Fitting a nanobody to a putative pre-16S rRNA nuclease

A protein surface that mixes hydrocarbon with charge asks two things of a partner: cover the nonpolar side chains, and compensate the polar groups for the water they lose. The site considered here, on a putative pre-16S rRNA nuclease from the Parcubacteria group, is such a surface. Its helices and loops set leucine, valine and phenylalanine among lysine, aspartate and serine.

Target sequence: MKKLLGIDYGTVKIGLAIADDQMKMAVPYKIIKEADLQQQLVLIKKIIDSEDINEIVVGLPKKLNNDATEQTAITERFIETLKSFDLPVYDADERLTSQAAQQQGIVEDDAVAAMYILQSYLDRHYV

Starting nanobody sequence: QVQLQESGGGLVQAGGSLRLSCAASGFTFSTYGMGWYRQAPGKEREFVAWILGNGIILYADSVKGRFTISRDNAKNTVYLQMNSLKPEDTAVYYCARTEYRGGYRKAYWGQGTQVTVSS

Modelled complex:
């Protein structure tokens, strides 16, 4: 059973979701409130270890307005840092997932946003 | 085959210092993140410190500012300098590394070294 962690990265709040490749259903997991990058990485490493995470999926908007472009660059640096852990890290186009969720009016917090990111990834790669 | 051997544990007074070493063999040492976990009697193994493959260093909040992790790639060795030791630091300390292989993450552990901090 391969376990996956979905991440909606923010510089102060990080939304987390978890799934496995047998059930193929993402669920909200946790919100990390931490602004320091190294402490963010400590908390994520603890989750990787305790949940036996095998793959990570991070939402990454491809093109946004000027404010979202800043967030894209910040998220790209976060992804590159995560790749130094000993497991695969993939990005996912958050625009498609966020648009669908916003049109339905159901995204309420960062952990739910992470769930939609991870579920979209599962639907494309684990059919 | 991966082998990790800890050394440097012992009995020390509160406020004292110890330096742990982990000799590694059986893999390309410089490419992997490595670090330390500890387990006190009756408790779960907890994260202490980690040095990522790219050189980023992570510390558990309980040891930040007191412990320093380092590595010497020429000697295939990871160190944990433990200063300002407290009785709650008493535990078996394990050296560890992980790898991704065959679609799964695998952890490798040393046999552990006992650290006892007396009040």
């Amino acid at each position: 059973m391969k376990k996956l962690l979905g991440i909606d990265y923010g510089t102060v709040k990080i939304g987390l979701a978890i799934a496995d490749d047998q059930m193929k259903m993402a669920v909200p997991y946790k919100i990390i409130k931490e602004a320091d990058l190294q402490q963010q990485l400590v908390l994520i490493k603890k989750i990787i270890d305790s949940e036996d995470i095998n793959e990570i999926v991070v939402g990454l908007p491809k093109k946004l307005n000027n404010d979202a472009t800043e967030q894209t660059a910040i998220t790209e640096r976060f992804i590159e840092t995560l790749k130094s852990f000993d497991l695969p890290v993939y990005d996912a186009d958050e625009r498609l997932t966020s648009q669908a969720a916003q049109q339905q009016g159901i995204v309420e917090d960062d952990a739910v946003a992470a769930m939609y990111i991870l579920q979209s990834y599962l639907d494309r790669h684990y059919v | 085959q991966v082998q990790l051997q800890e050394s440097g544990g012992g009995l020390v007074q509160a406020g004292g210092s110890l330096r742990l070493s982990c000799a590694a063999s059986g893999f390309t040492f410089s490419t992997y993140g490595m670090g330390w976990y500890r387990q006190a009697p009756g408790k779960e193994r907890e994260f202490v410190a980690w040095i990522l493959g790219n050189g980023i260093i992570l510390y558990a909040d309980s040891v930040k500012g007191r412990f320093t992790i380092s590595r010497d790639n020429a000697k295939n060795t990871v160190y944990l300098q433990m200063n300002s030791l407290k009785p709650e630091d008493t535990a078996v300390y394990y050296c560890a590394r992980t790898e991704y292989r065959g679609g799964y993450r695998k952890a490798y552990w040393g046999q552990g070294t006992q650290v006892t901090v007396s009040s």

Structures and outcomes alike are computed rather than measured, with each binding change reflecting a model's assessment of the variant's predicted interface. Numbering is sequential along each chain and follows no antibody scheme.

At the start, the binder's CDR2 loop lies against target Leu41, Val42, Lys45, Ser84 and Phe85, while CDR3 reaches Ile48, Asp49, the Asp86 to Pro88 loop and the amino terminus. Each trial modifies, and is compared with, the best design so far, called the template.

Trial 1 makes Ile56→Lys + Leu58→Tyr, and the predicted outcome is a large loss of affinity. In the template's CDR2, Leu58 rests on target Leu41, Val42 and Phe85, while Ile56 grazes Gln38, Leu41 and Thr81. The variant cannot be placed reliably. Tyrosine may be too bulky for this nonpolar patch, but the lysine could share the blame.

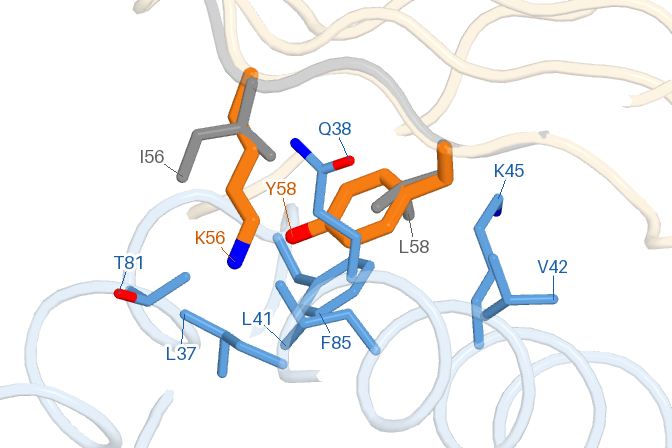
Leu58→Tyr and Ile56→Lys on the template's pose near target Leu41, Val42 and Phe85, with old side chains gray, new ones orange and target residues blue. Each close-up shows one of several predicted models, with close polar atoms joined by dashes; only those that persist from model to model count as bonds in the text.

In trial 2, Arg105→Leu is expected to lose heavily to the template on binding. This CDR3 arginine forms a salt bridge with target Asp49, lies against Ile48 and makes a backbone hydrogen bond to target Asn54, despite the like charge of Lys45 nearby. Leucine cannot pair with a carboxylate, which may explain why no convincing complex emerges.

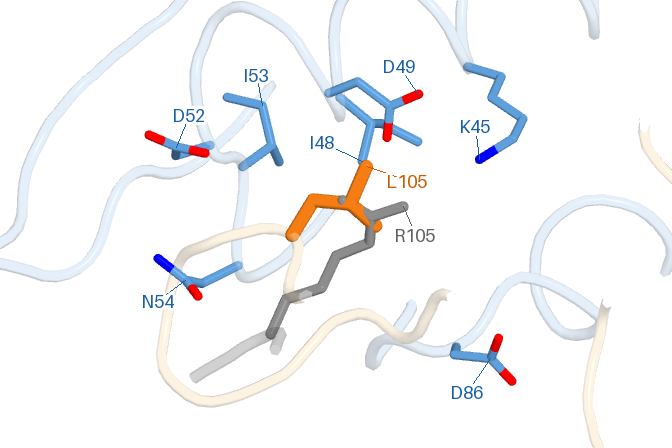
Arg105→Leu on the template's pose, beside target Lys45, Ile48 and Asp49.

The Gly53→Ser variant of trial 3 is modelled to bind far more weakly. Gly53, in CDR2, only brushes target Ser84, and the variant's placement is uncertain, so contacts explain little. The loop may need glycine's small size or backbone freedom.

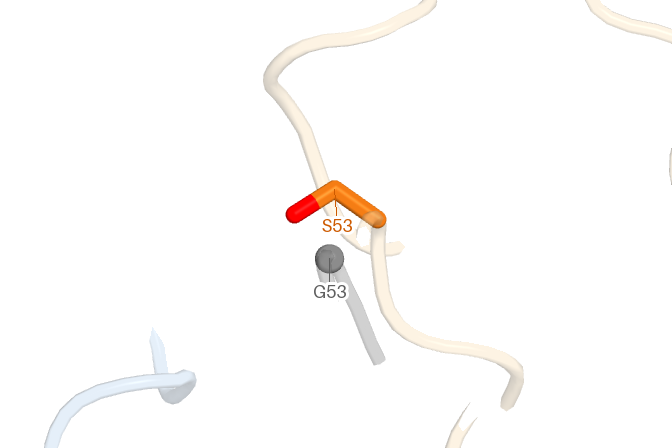
Gly53→Ser on the template's pose, with no target residue close enough to draw.

Introducing Gly33→Ala + Gly103→Arg in trial 4 sharply decreases computed affinity. Gly33 in CDR1 lightly touches target Asp86, and Gly103 in CDR3 skims target Lys2 and Asn54. Either new side chain could crowd the interface or reshape its loop, but there is no dependable structure to show which.

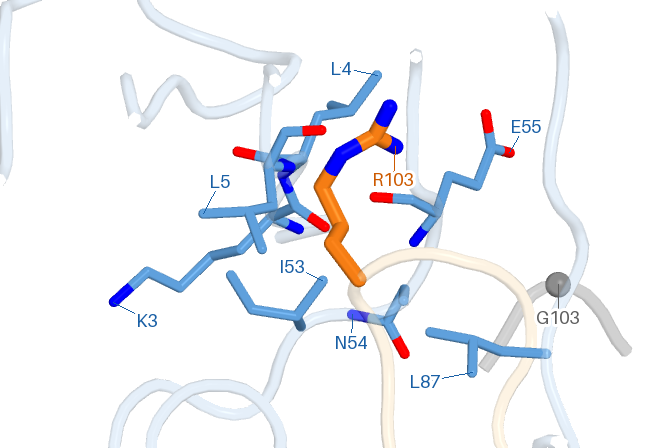
Gly103→Arg on the template's pose, near target Ile53, Asn54 and Glu55.

After Leu58→Gly in trial 5, the binder is predicted to show a large loss in affinity. The replacement removes the side chain covering target Leu41, Val42 and Phe85, and the complex is no longer well defined. Because it stands alone, it suggests that burying this hydrophobic patch matters.

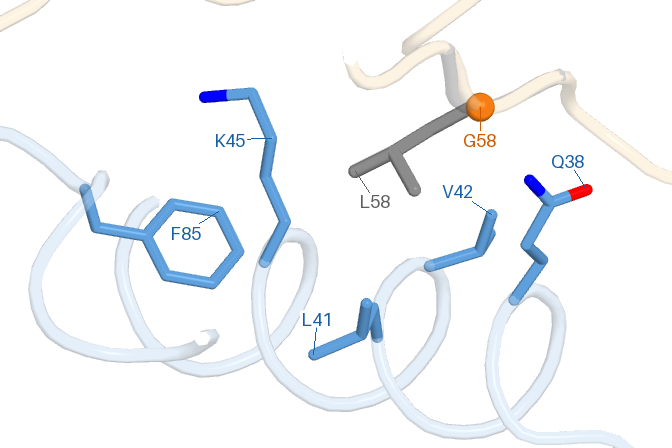
Leu58→Gly on the template's pose, facing target Leu41, Val42 and Phe85.

Trial 6 combines Leu58→Asp + Thr98→Tyr, and the prediction is much lower affinity. In the template's arrangement, aspartate would bring a charge to the same patch, while tyrosine would replace the small CDR3 residue that hydrogen bonds to target Asp86. Both are plausible costs, though the variant yields no trustworthy geometry.

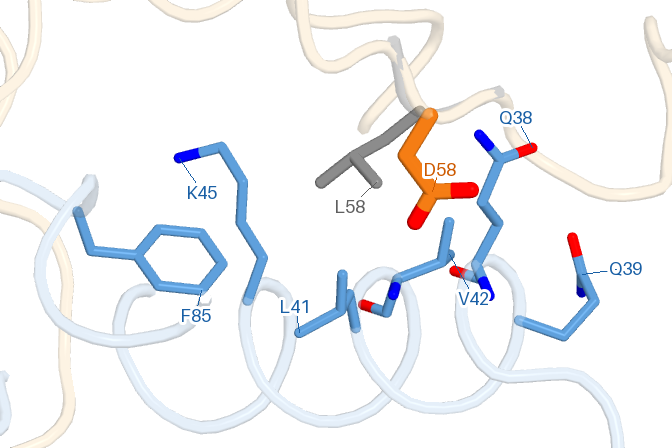
Leu58→Asp on the template's pose, among target Leu41, Val42, Lys45 and Phe85.

In trial 7, Trp50→Gln + Tyr100→Glu falls far behind the template in predicted binding. Trp50 in CDR2 lies against target Lys45, and Tyr100 in CDR3 covers Leu87 and Pro88. With both rings exchanged for flexible polar groups, the binder finds no secure position. Lost packing at either site could be responsible.

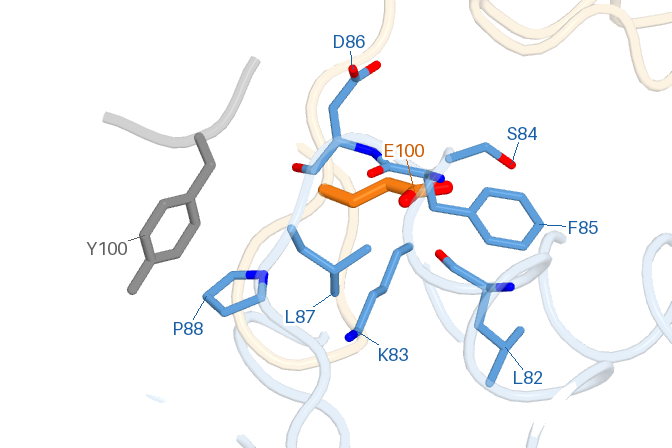
Tyr100→Glu on the template's pose, beside target Asp86, Leu87 and Pro88.

The Tyr104→Glu + Arg105→Met variant of trial 8 is computed to bind about as well as the template. It sits differently, however. In CDR3, Tyr104 leans on target Met1 and Lys2, whereas Glu104 has no lasting partner. Met105 leaves the Asp49 region for target Asp20, Met23 and Val27. The tie therefore does not show that methionine can do arginine's job, and the starting design remains the template.

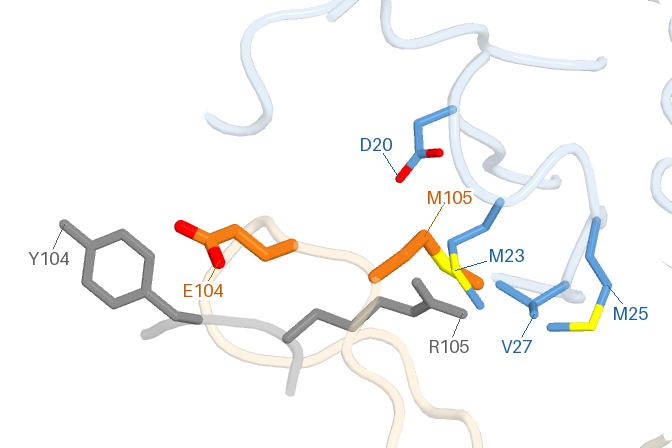
Arg105→Met and Tyr104→Glu, with the old binder laid onto the new pose near target Asp20, Met23, Met25 and Val27.

Introducing Arg105→Ala in trial 9 decreases predicted affinity. Alanine cannot form the salt bridge to target Asp49, and the binding mode becomes uncertain, again suggesting a role for the charge. The contacts do not explain why the loss is milder than with leucine.

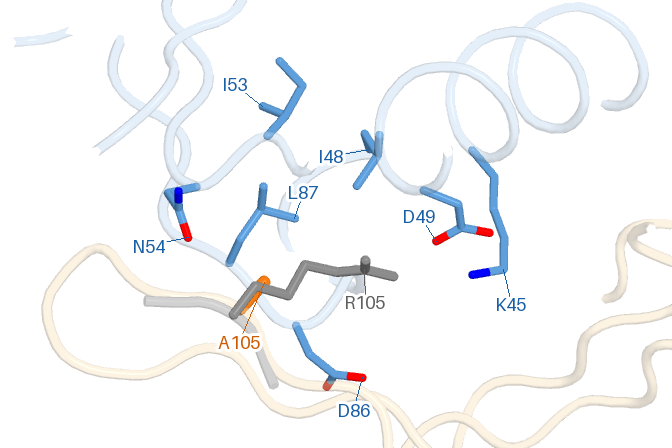
Arg105→Ala on the template's pose, near target Ile48, Asp49 and Asn54.

After Ile57→Leu + Ala107→Leu in trial 10, the binder is expected to show a large gain in affinity. In CDR2, Ile57 merely grazes target Gln38, whereas Leu57 makes a backbone hydrogen bond to it. In CDR3, Ala107 has no consistent contact, and Leu107 just reaches target Asp49. Elsewhere, binder Gly33 gains a backbone hydrogen bond to target Asp86, and binder Gly53 bonds to Ser84, main chain to main chain. The leucines add little direct packing, so the benefit may come from better seating of the loops. Neither can be credited alone, and both enter the template.

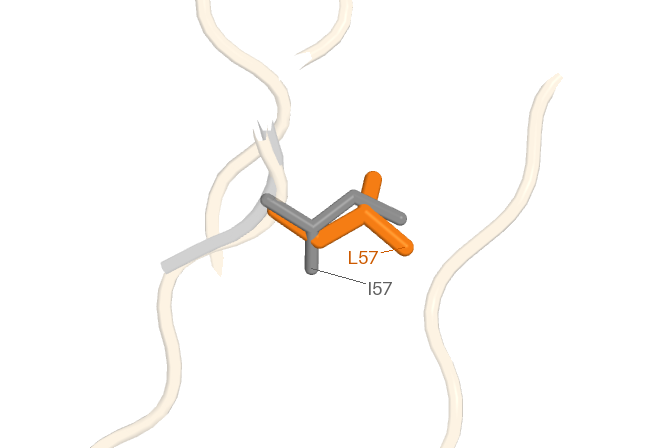
Ile57→Leu in close-up, with no target residue near enough to draw.

Trial 11 makes Leu52→His + Tyr100→Arg, with a large loss of affinity as the predicted outcome. Leu52 in CDR2 presses on target Ser84 and Phe85, and Tyr100 on Leu87 and Pro88. The variant has no reliable pose. A polar ring and a charged chain probably suit these largely nonpolar contacts poorly, though their effects cannot be separated.

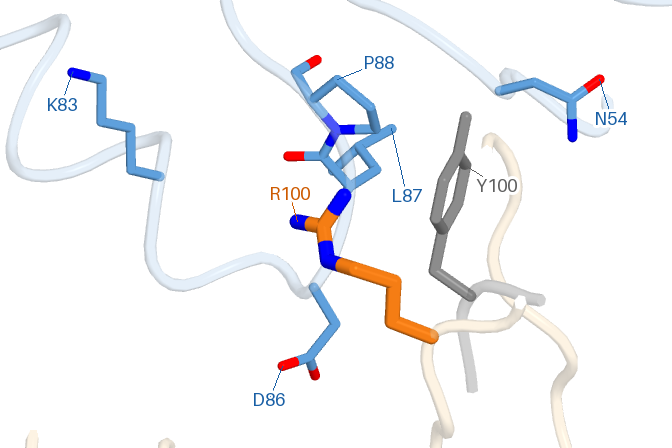
Tyr100→Arg on the template's pose, near target Asp86, Leu87 and Pro88.

In trial 12, Leu58→Ile is modelled to lose to the template on binding. Isoleucine keeps contact with target Leu41 and Val42 but exchanges Phe85 for Lys45. Since the two side chains are isomers, the patch appears to select for shape as well as hydrophobicity.

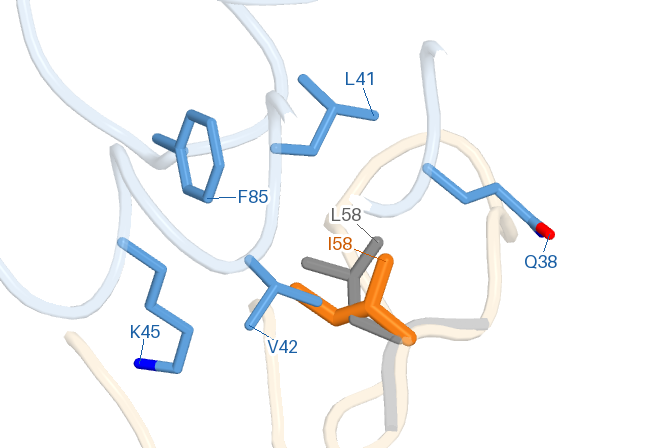
Leu58→Ile among target Leu41, Val42, Lys45 and Phe85.

The binder's Asn54→Ser variant in trial 13's place is considered separately from the proline replacement: trial 13 itself is Asn54→Pro + Tyr100→Leu, predicted to bind far more weakly. Binder Asn54, in CDR2, rests against target Ser84. Proline would constrain that loop and remove a backbone hydrogen bond donor, while leucine would offer target Leu87 and Pro88 no flat ring. Either might account for the poorly defined complex.

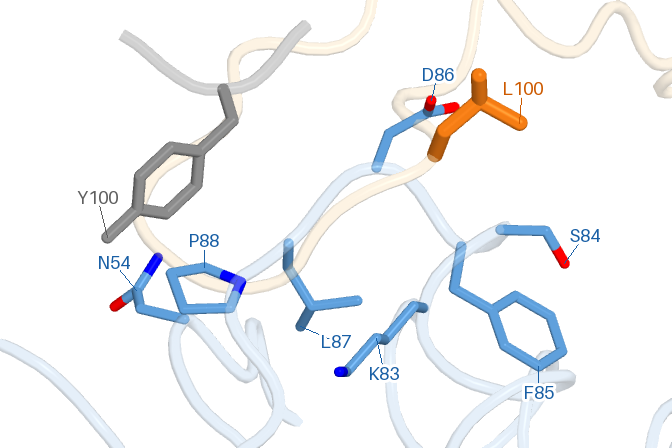
Tyr100→Leu on the template's pose, alongside target Asp86, Leu87 and Pro88.

Introducing Asn54→Ser into the binder in trial 14 increases its computed affinity. Where asparagine simply lies against target Ser84, the shorter serine forms a hydrogen bond, a plausible source of the gain. Other contacts shift too. Binder Tyr32 now meets target Asp86, Tyr104 meets target Asn54, and Arg105 hydrogen bonds to the backbone of target Phe85. Leu58 loses its contact with Phe85, so that contact alone is unlikely to explain leucine's advantage over isoleucine. Ser54 joins the template.

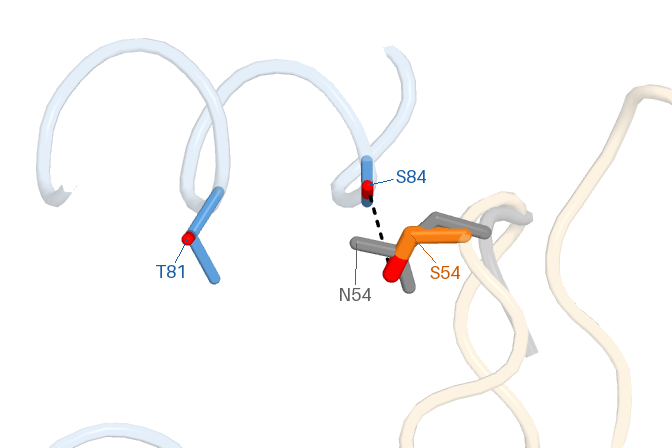
Binder Asn54→Ser beside target Thr81 and Ser84.

After Tyr32→Asp in trial 15, the binder is expected to show a steep loss in affinity. Tyr32 in CDR1 lies against target Asp86, whereas Asp32 contacts target Met25 in a different binding arrangement. Losing the ring and bringing like charges together may both disfavor the original one.

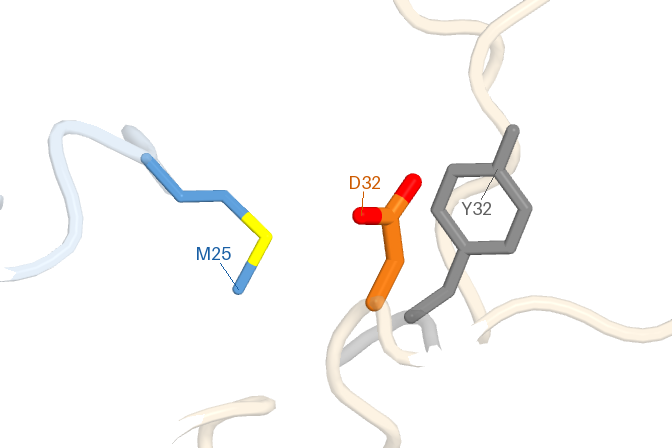
Tyr32→Asp, with the old binder laid onto the new pose beside target Met25.

Trial 16 makes Arg105→Glu, and the predicted outcome is much weaker binding. In this template, arginine pairs with target Asp49, lies along Ile48 and Leu87, and bonds to the Phe85 backbone. Glutamate might suit nearby Lys45, but it would repel Asp49 and lose arginine's hydrogen bond donors. The variant cannot be positioned with confidence and is not kept.

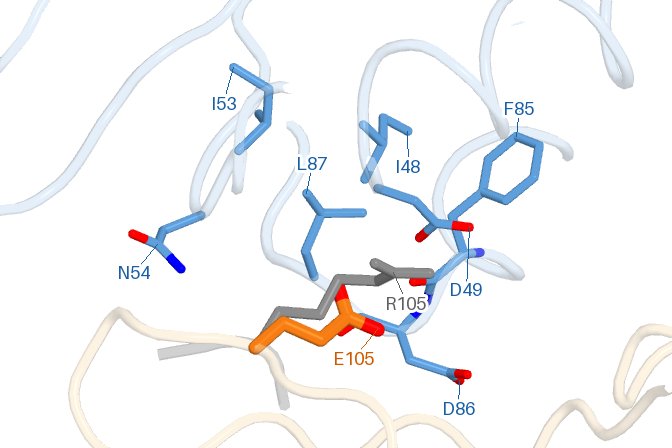
Arg105→Glu on the template's pose, near target Ile48, Asp49, Phe85 and Leu87.

The best design overall is that of trial 14, carrying Asn54→Ser + Ile57→Leu + Ala107→Leu. It is predicted to bind far better than the start, with moderate confidence in the modelled interface.

Final sequence: QVQLQESGGGLVQAGGSLRLSCAASGFTFSTYGMGWYRQAPGKEREFVAWILGSGILLYADSVKGRFTISRDNAKNTVYLQMNSLKPEDTAVYYCARTEYRGGYRKLYWGQGTQVTVSS

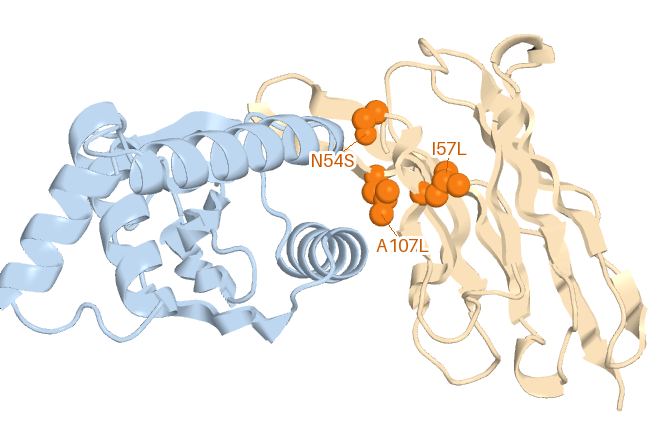
The whole final complex, with the target pale blue, the binder pale orange, and binder Ser54, Leu57 and Leu107 as orange spheres.

Against the target's helices, the predictions favor leucine at binder position 58, covering Leu41 and Val42, and arginine at 105, pairing with Asp49 while lying along Ile48. Binder aromatics complete this face: framework Tyr37 hydrogen bonds to target Lys45 and Asp49, framework Phe47 covers Val42, Lys45 and Lys46, and Trp50 meets Lys45, although none is tested alone.

Around target Ser84 to Pro88, the favored binder offers small hydroxyl residues at 54 and 98, leucine at 52, and tyrosines at 32 and 100. It keeps glycine at 33 and 53 and carries the leucines at 57 and 107 as a pair. Of these positions, only 32, 53 and 54 are tested by single replacements. The predictions argue most directly against removing or reshaping the side chain at 58, giving up the positive charge at 105, enlarging Gly53, and placing an acidic residue opposite target Asp49 or Asp86.